# Minibinder mutations against Centromere protein X

The target is Centromere protein X from Blattodea.

Target sequence: MDIEGYDISKLTSKFKIEALREILKVHFVDSKTRITEDTLQLVAEVVRVLTTEATLRAGRQAHIEGMTEVRVSHVEKILPQLMLDFI

Starting binder: MSSDEPLTIEELIELLEDIAVEILIKAASSSDGSSLLSKLKKLAISQGMSEEDFEKDFAEFIRAVRESAKKKKS

All structures and binding changes here are computational predictions, not experimental observations.

## Helix 3 and the N-terminal loop

The first mutant is E5H+E60A+F61Y. Binder Glu5 grazes target Arg71 and Val72, Glu60 hydrogen-bonds to target Thr39, and Phe61 rests on target Leu24 and Val43. With these mutations, the binder is predicted to grip the target worse. His5 pairs backbones with target Val72 and Tyr61 adds contacts, but Ala60 loses the hydrogen bond, a possible cost. The baseline, the best design so far, changes only when a mutant beats it.

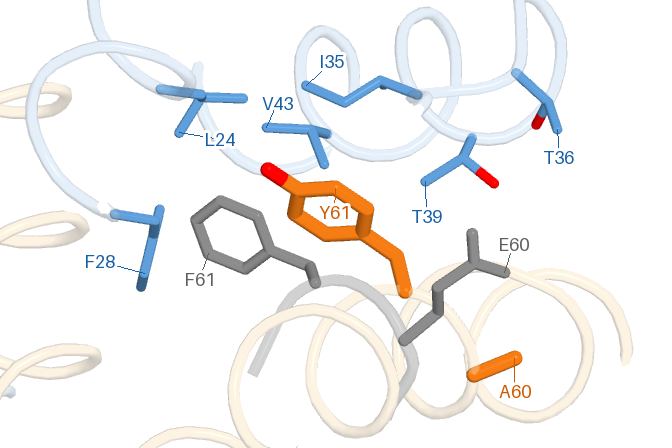
F61Y and E60A near target Leu24, Thr39 and Val43, with old side chains gray, new ones orange and target residues blue. These views use one predicted model apiece and draw its polar contacts as dashes; only those that persist from model to model count as bonds in the text.

In L7Q+F54I+E67A, binder Leu7 pairs backbones with target Val70 and leans on Val72, Phe54 meets target Val46, and Glu67 skims target Thr33. Assuming the binder acquires these mutations, the modelled complex will be less stable. Gln7 makes no lasting contact and Ile54 leaves Val46, suggesting that two hydrophobic supports have weakened.

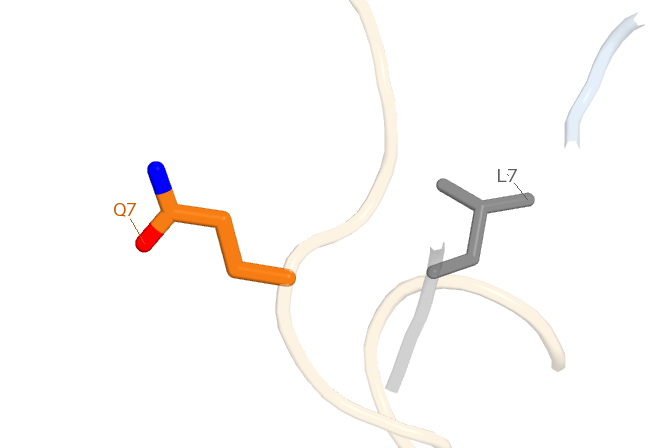
L7Q, with the old binder overlaid on the new pose and no target residue close enough to draw.

I19E+E22Y+A64V changes binder Ile19, against target Leu79; Glu22, hydrogen-bonded to target His27; and Ala64, against target Phe28. When they enter the baseline, predicted binding holds about steady. Glu19 still reaches Leu79, Tyr22 disengages and Val64 only brushes the target. These sites may be tolerant, or gains elsewhere may compensate.

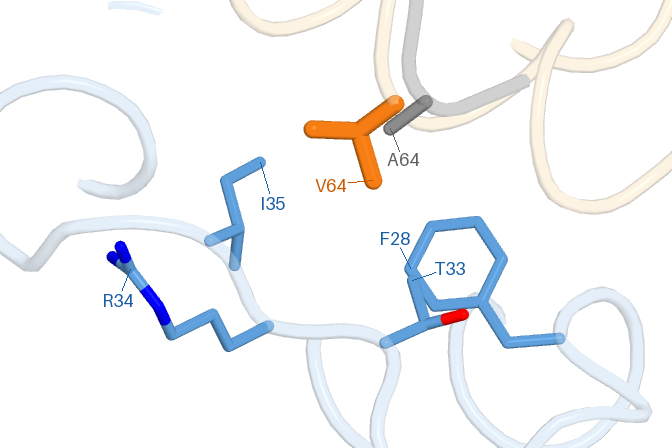
A64V beside target Phe28, Thr33, Arg34 and Ile35.

## Helices 1 and 3 along the target's helices

L16Y+F61E+K71F replaces binder Leu16, nestled among target Ala54, Thr55 and Val75; Phe61, on target Leu24 and Val43; and Lys71, beside target Ser31. This mutant is expected to grip far worse, and no reliable bound arrangement emerges. Crowding by Tyr16 or burial of the Glu61 charge could be responsible.

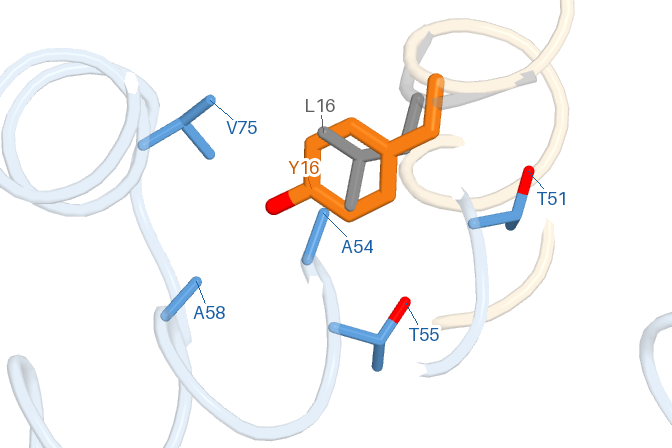
L16Y with target Ala54, Thr55 and Val75.

In A20S+I25L+D57E, binder Ala20 touches target Leu50, Ile25 touches target His27, and Asp57 lies along target Asp38, Thr39 and Leu42. The computed complex is more stable, and this mutant becomes the baseline. Ser20 hydrogen-bonds to target Thr51, Leu25 keeps His27, and the longer Glu57 hydrogen-bonds to Thr39 as binder Glu60 stops doing so. The new bonds plausibly outweigh the repulsion between Glu57 and Asp38.

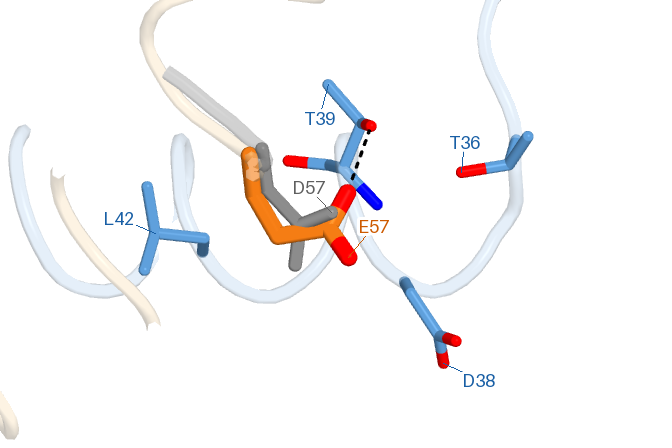
D57E among target Thr36, Asp38, Thr39 and Leu42.

L12F+L36M alters binder Leu12, against target Val70, and Leu36, against target Phe86 and Ile87. When the pair is introduced, predicted binding declines. Phe12 spreads onto target Thr55, Ala58 and Val75, while Met36 loses Ile87. The contacts do not clearly explain the decline.

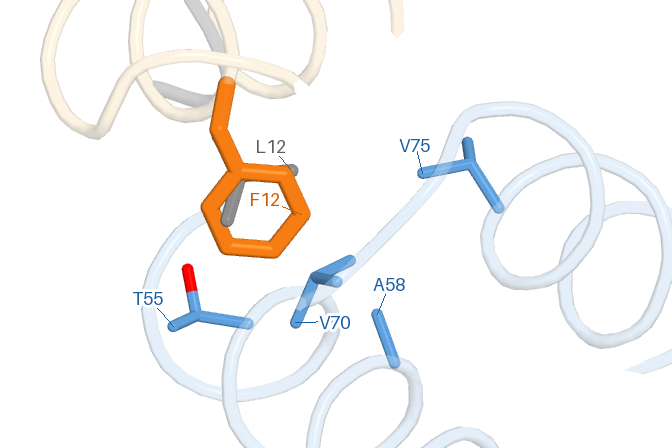
L12F beside target Thr55, Ala58, Val70 and Val75.

In V21W+E57H+F58Y, binder Val21 meets target Leu20, Ile23 and Val47, Glu57 bonds to target Thr39, and Phe58 covers target Leu42 and Val46. With these mutations, the modelled grip is worse. Trp21 reaches further, His57 loses the bond to Thr39's backbone, and Tyr58 withdraws from Val46. Binder Leu24 also loses target Val47 and Leu50, so added bulk may be disturbing the hydrophobic core.

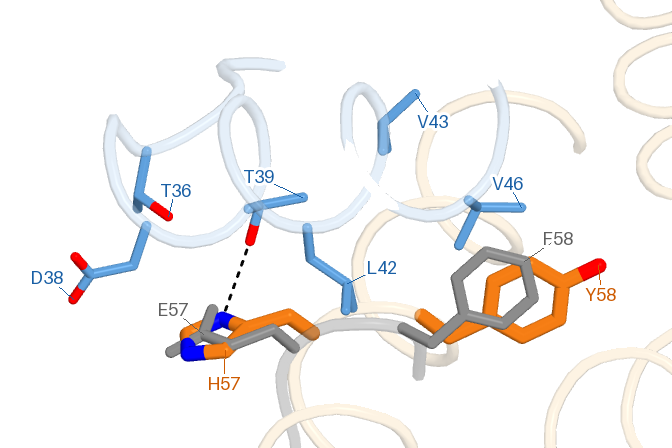
E57H and F58Y near target Thr39, Leu42 and Val46.

## The target's C-terminus and the patch around its Leu42

A27F+K39D+F54M changes binder Ala27, Lys39 and Phe54, which touch target Ile87, Phe86 and Val46, respectively. Assuming the binder acquires all three, the predicted complex will be far less stable. Phe27 and Asp39 make only glancing contact, and Met54 moves to target Leu42. The ring may fit poorly, and Asp39 may be repelled by target Asp85.

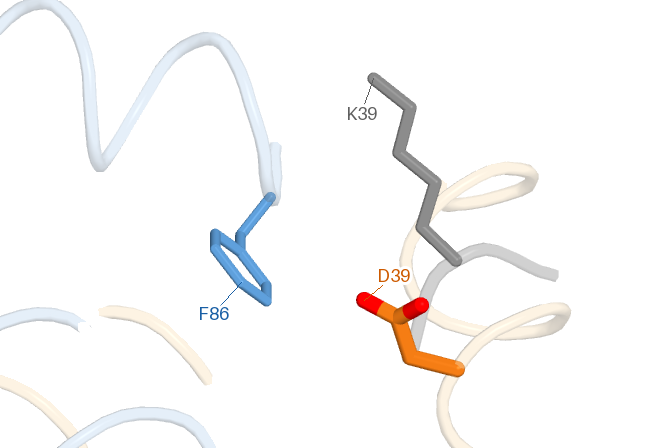
K39D near target Phe86, with the old binder overlaid on the new pose.

In A27I+D53R, binder Ala27 again starts against target Ile87, while Asp53 hardly reaches target Leu42. Once these mutations are introduced, predicted binding improves, making this the baseline. Ile27 engages both target Phe86 and Ile87, and Arg53 lies along Leu42 and forms a salt bridge with target Glu45. Better filling and a complementary charge could both contribute.

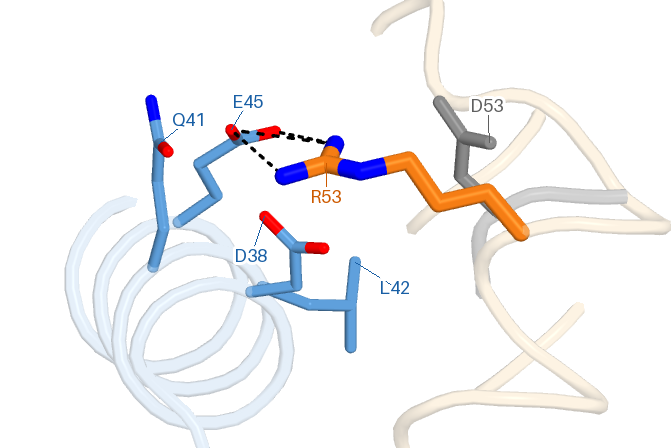
D53R with target Asp38, Gln41, Leu42 and Glu45.

I13Y+L43T+E57I replaces binder Ile13, on target Leu11 and Thr12; Leu43, on target Val49 and Phe86; and Glu57, bonded to target Thr39. This binder is predicted to grip far worse. Tyr13 loses Leu11, Thr43 loses Phe86, and Ile57, whose side chain cannot hydrogen-bond, shifts toward target Val46. Any of these losses could matter.

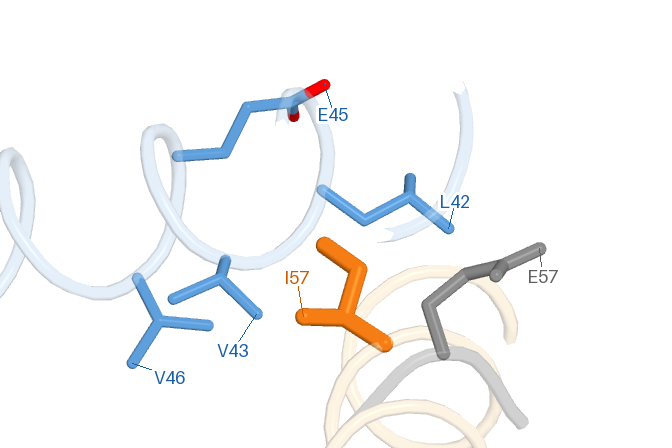
E57I near target Leu42, Glu45 and Val46, with the old binder overlaid on the new pose.

In L7V+E57R+E60P, binder Leu7 pairs with target Val70, while Glu57 and Glu60 both contact target Thr39. The modelled complex is far less stable. The binder shifts: Val7 keeps its pairing, but Arg57 ends up near the like charge of target Arg48 and Pro60 disengages. Proline may also distort helix 3.

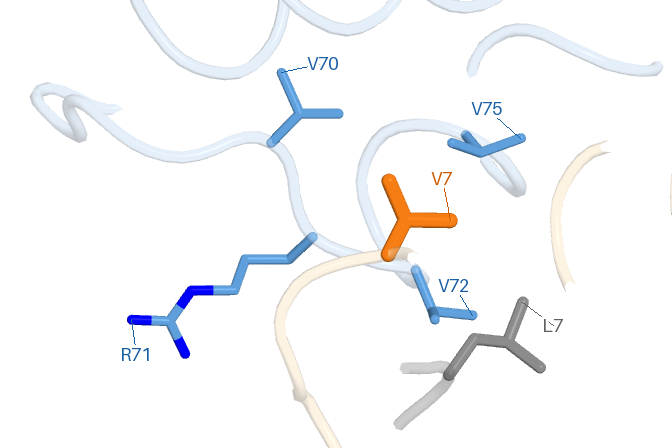
L7V beside target Val70, Arg71, Val72 and Val75, with the old binder overlaid on the new pose.

## The target's loops and hydrophobic center

K39R+M49I+S68D changes binder Lys39, loosely near target Leu84 to Phe86; Met49, on target Glu45 and Val46; and Ser68, on target Phe28. When they enter the baseline, computed binding improves, and all three are kept. Arg39 hydrogen-bonds to Leu84's backbone, Ile49 retains its partners, and Asp68 bonds to target Thr33 and the backbone of Val29 and Asp30. Carboxylates suit exposed backbone amides, so this network probably helps.

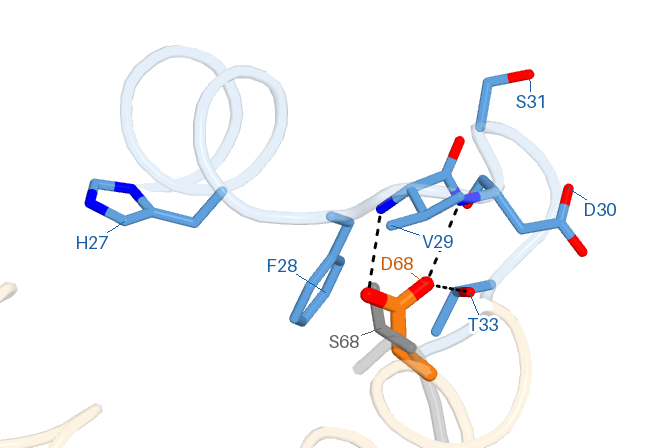
S68D against target Phe28, Val29, Asp30 and Thr33.

In P6D+L24K+E57F, binder Pro6 touches target Glu69 and Arg71, Leu24 touches target Val46, and Glu57 bonds to target Thr39. With these mutations, the predicted grip is far worse, with no dependable placement of the binder. Lys24 would put a charge in the hydrophobic center, and Phe57 would forfeit hydrogen bonds; either could be the cause.

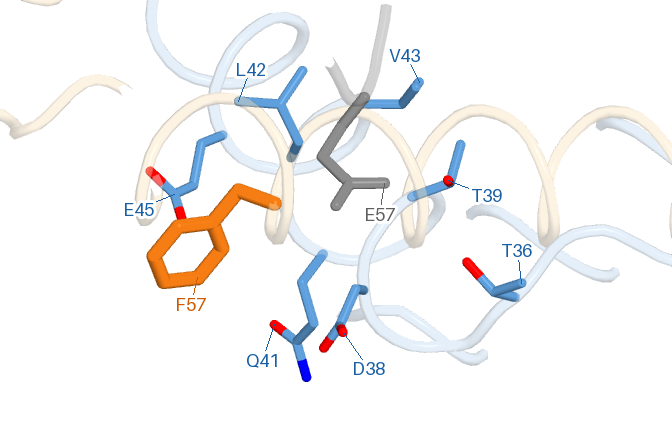
E57F near target Asp38, Thr39 and Leu42, with the mutant overlaid on the earlier pose.

L24M+L36P+D68A alters binder Leu24, on target Val46; Leu36, on target Ile87; and Asp68, bonded to the target's Val29 to Thr33 loop. Assuming the binder acquires them, the complex is expected to be less stable. Met24 and Pro36 gain contacts, but Ala68 keeps only target Phe28. The lost hydrogen bonds are a likely cost, as is proline within helix 2.

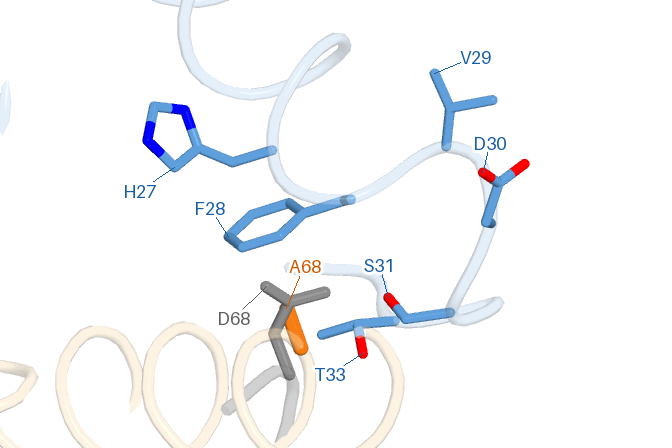
D68A beside target Phe28, Val29, Asp30 and Thr33.

In I13V+L24V+L25F, binder Ile13 meets target Leu11 and Thr12, binder Leu24 meets target Val46, and binder Leu25 meets target Leu24 and His27. When these mutations are introduced, predicted binding declines. Phe25 adds target Phe28, but Val13 loses Leu11 and Val24 scarcely reaches the target, so the valines seem too short.

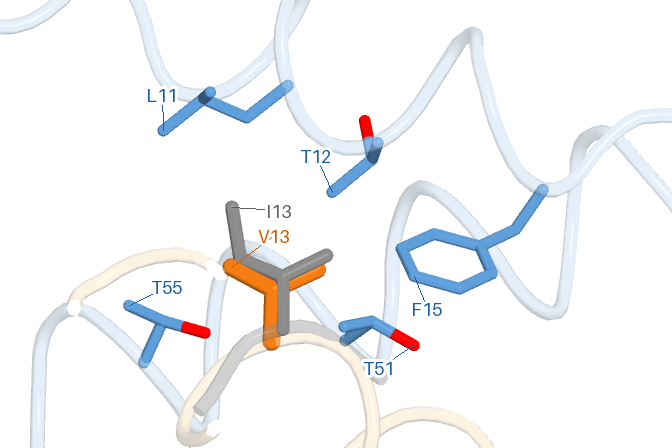
I13V near target Leu11, Thr12 and Phe15.

D4N+R66Q+K71A changes binder Asp4, hydrogen-bonded along target Arg71 to Ser73; Arg66, without a lasting partner; and Lys71, salt-bridged to target Asp30. The mutant is predicted to grip about the same and is not kept. Asn4 retains only Arg71, and Gln66 and Ala71 make no lasting contact. The lost interactions, at the interface's edges, apparently contribute little.

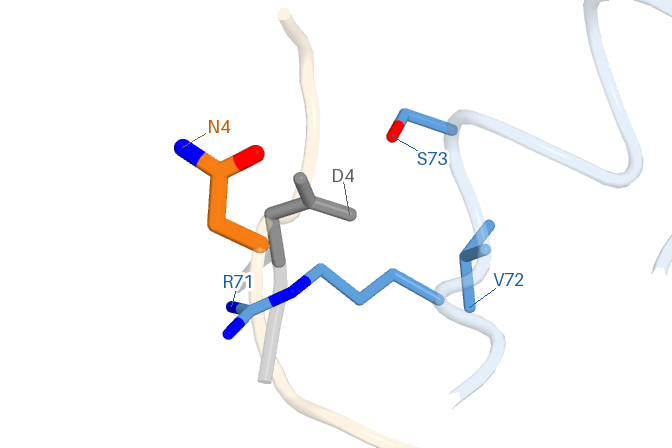
D4N beside target Arg71, Val72 and Ser73.

## What the target wants

The best design carries A20S+I25L+A27I+K39R+M49I+D53R+D57E+S68D. It is predicted to bind far better than the starting binder, with a confidently modelled interface.

Final binder: MSSDEPLTIEELIELLEDISVEILLKIASSSDGSSLLSRLKKLAISQGISEERFEKEFAEFIRAVREDAKKKKS

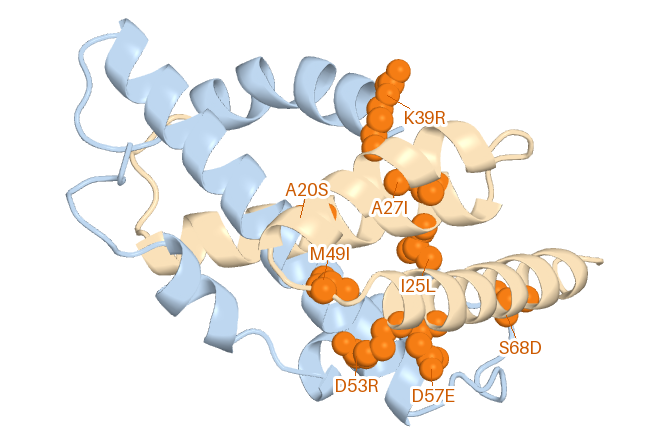
The final complex, with the target pale blue, the binder pale orange and side chains that differ from the start as orange spheres.

Every mutant combines mutations, so individual roles remain inferences. The predictions favor medium-sized aliphatic side chains along binder helix 1: Ile13 on target Leu11, Leu16 on target Ala54 and Thr55, Leu24 on target Val46, and Ile27 on target Phe86 and Ile87. Binder Leu7 holds the N-terminal loop against target Val72, while Phe54, Phe58 and Phe61 cover target Val46, Leu42 and Val43.

Around this core, they favor polar groups with specific target partners: binder Ser20 for Thr51, Arg39 for the Leu84 backbone, Arg53 for Glu45, Glu57 for Thr39, and Asp68 for the Val29 to Thr33 loop.

They argue against charges at binder positions 24 and 61, larger rings at 12, 16, 21 and 27, shorter side chains at 13 and 24, and prolines within helices. Every mutant that replaces Glu57 is also predicted to bind worse.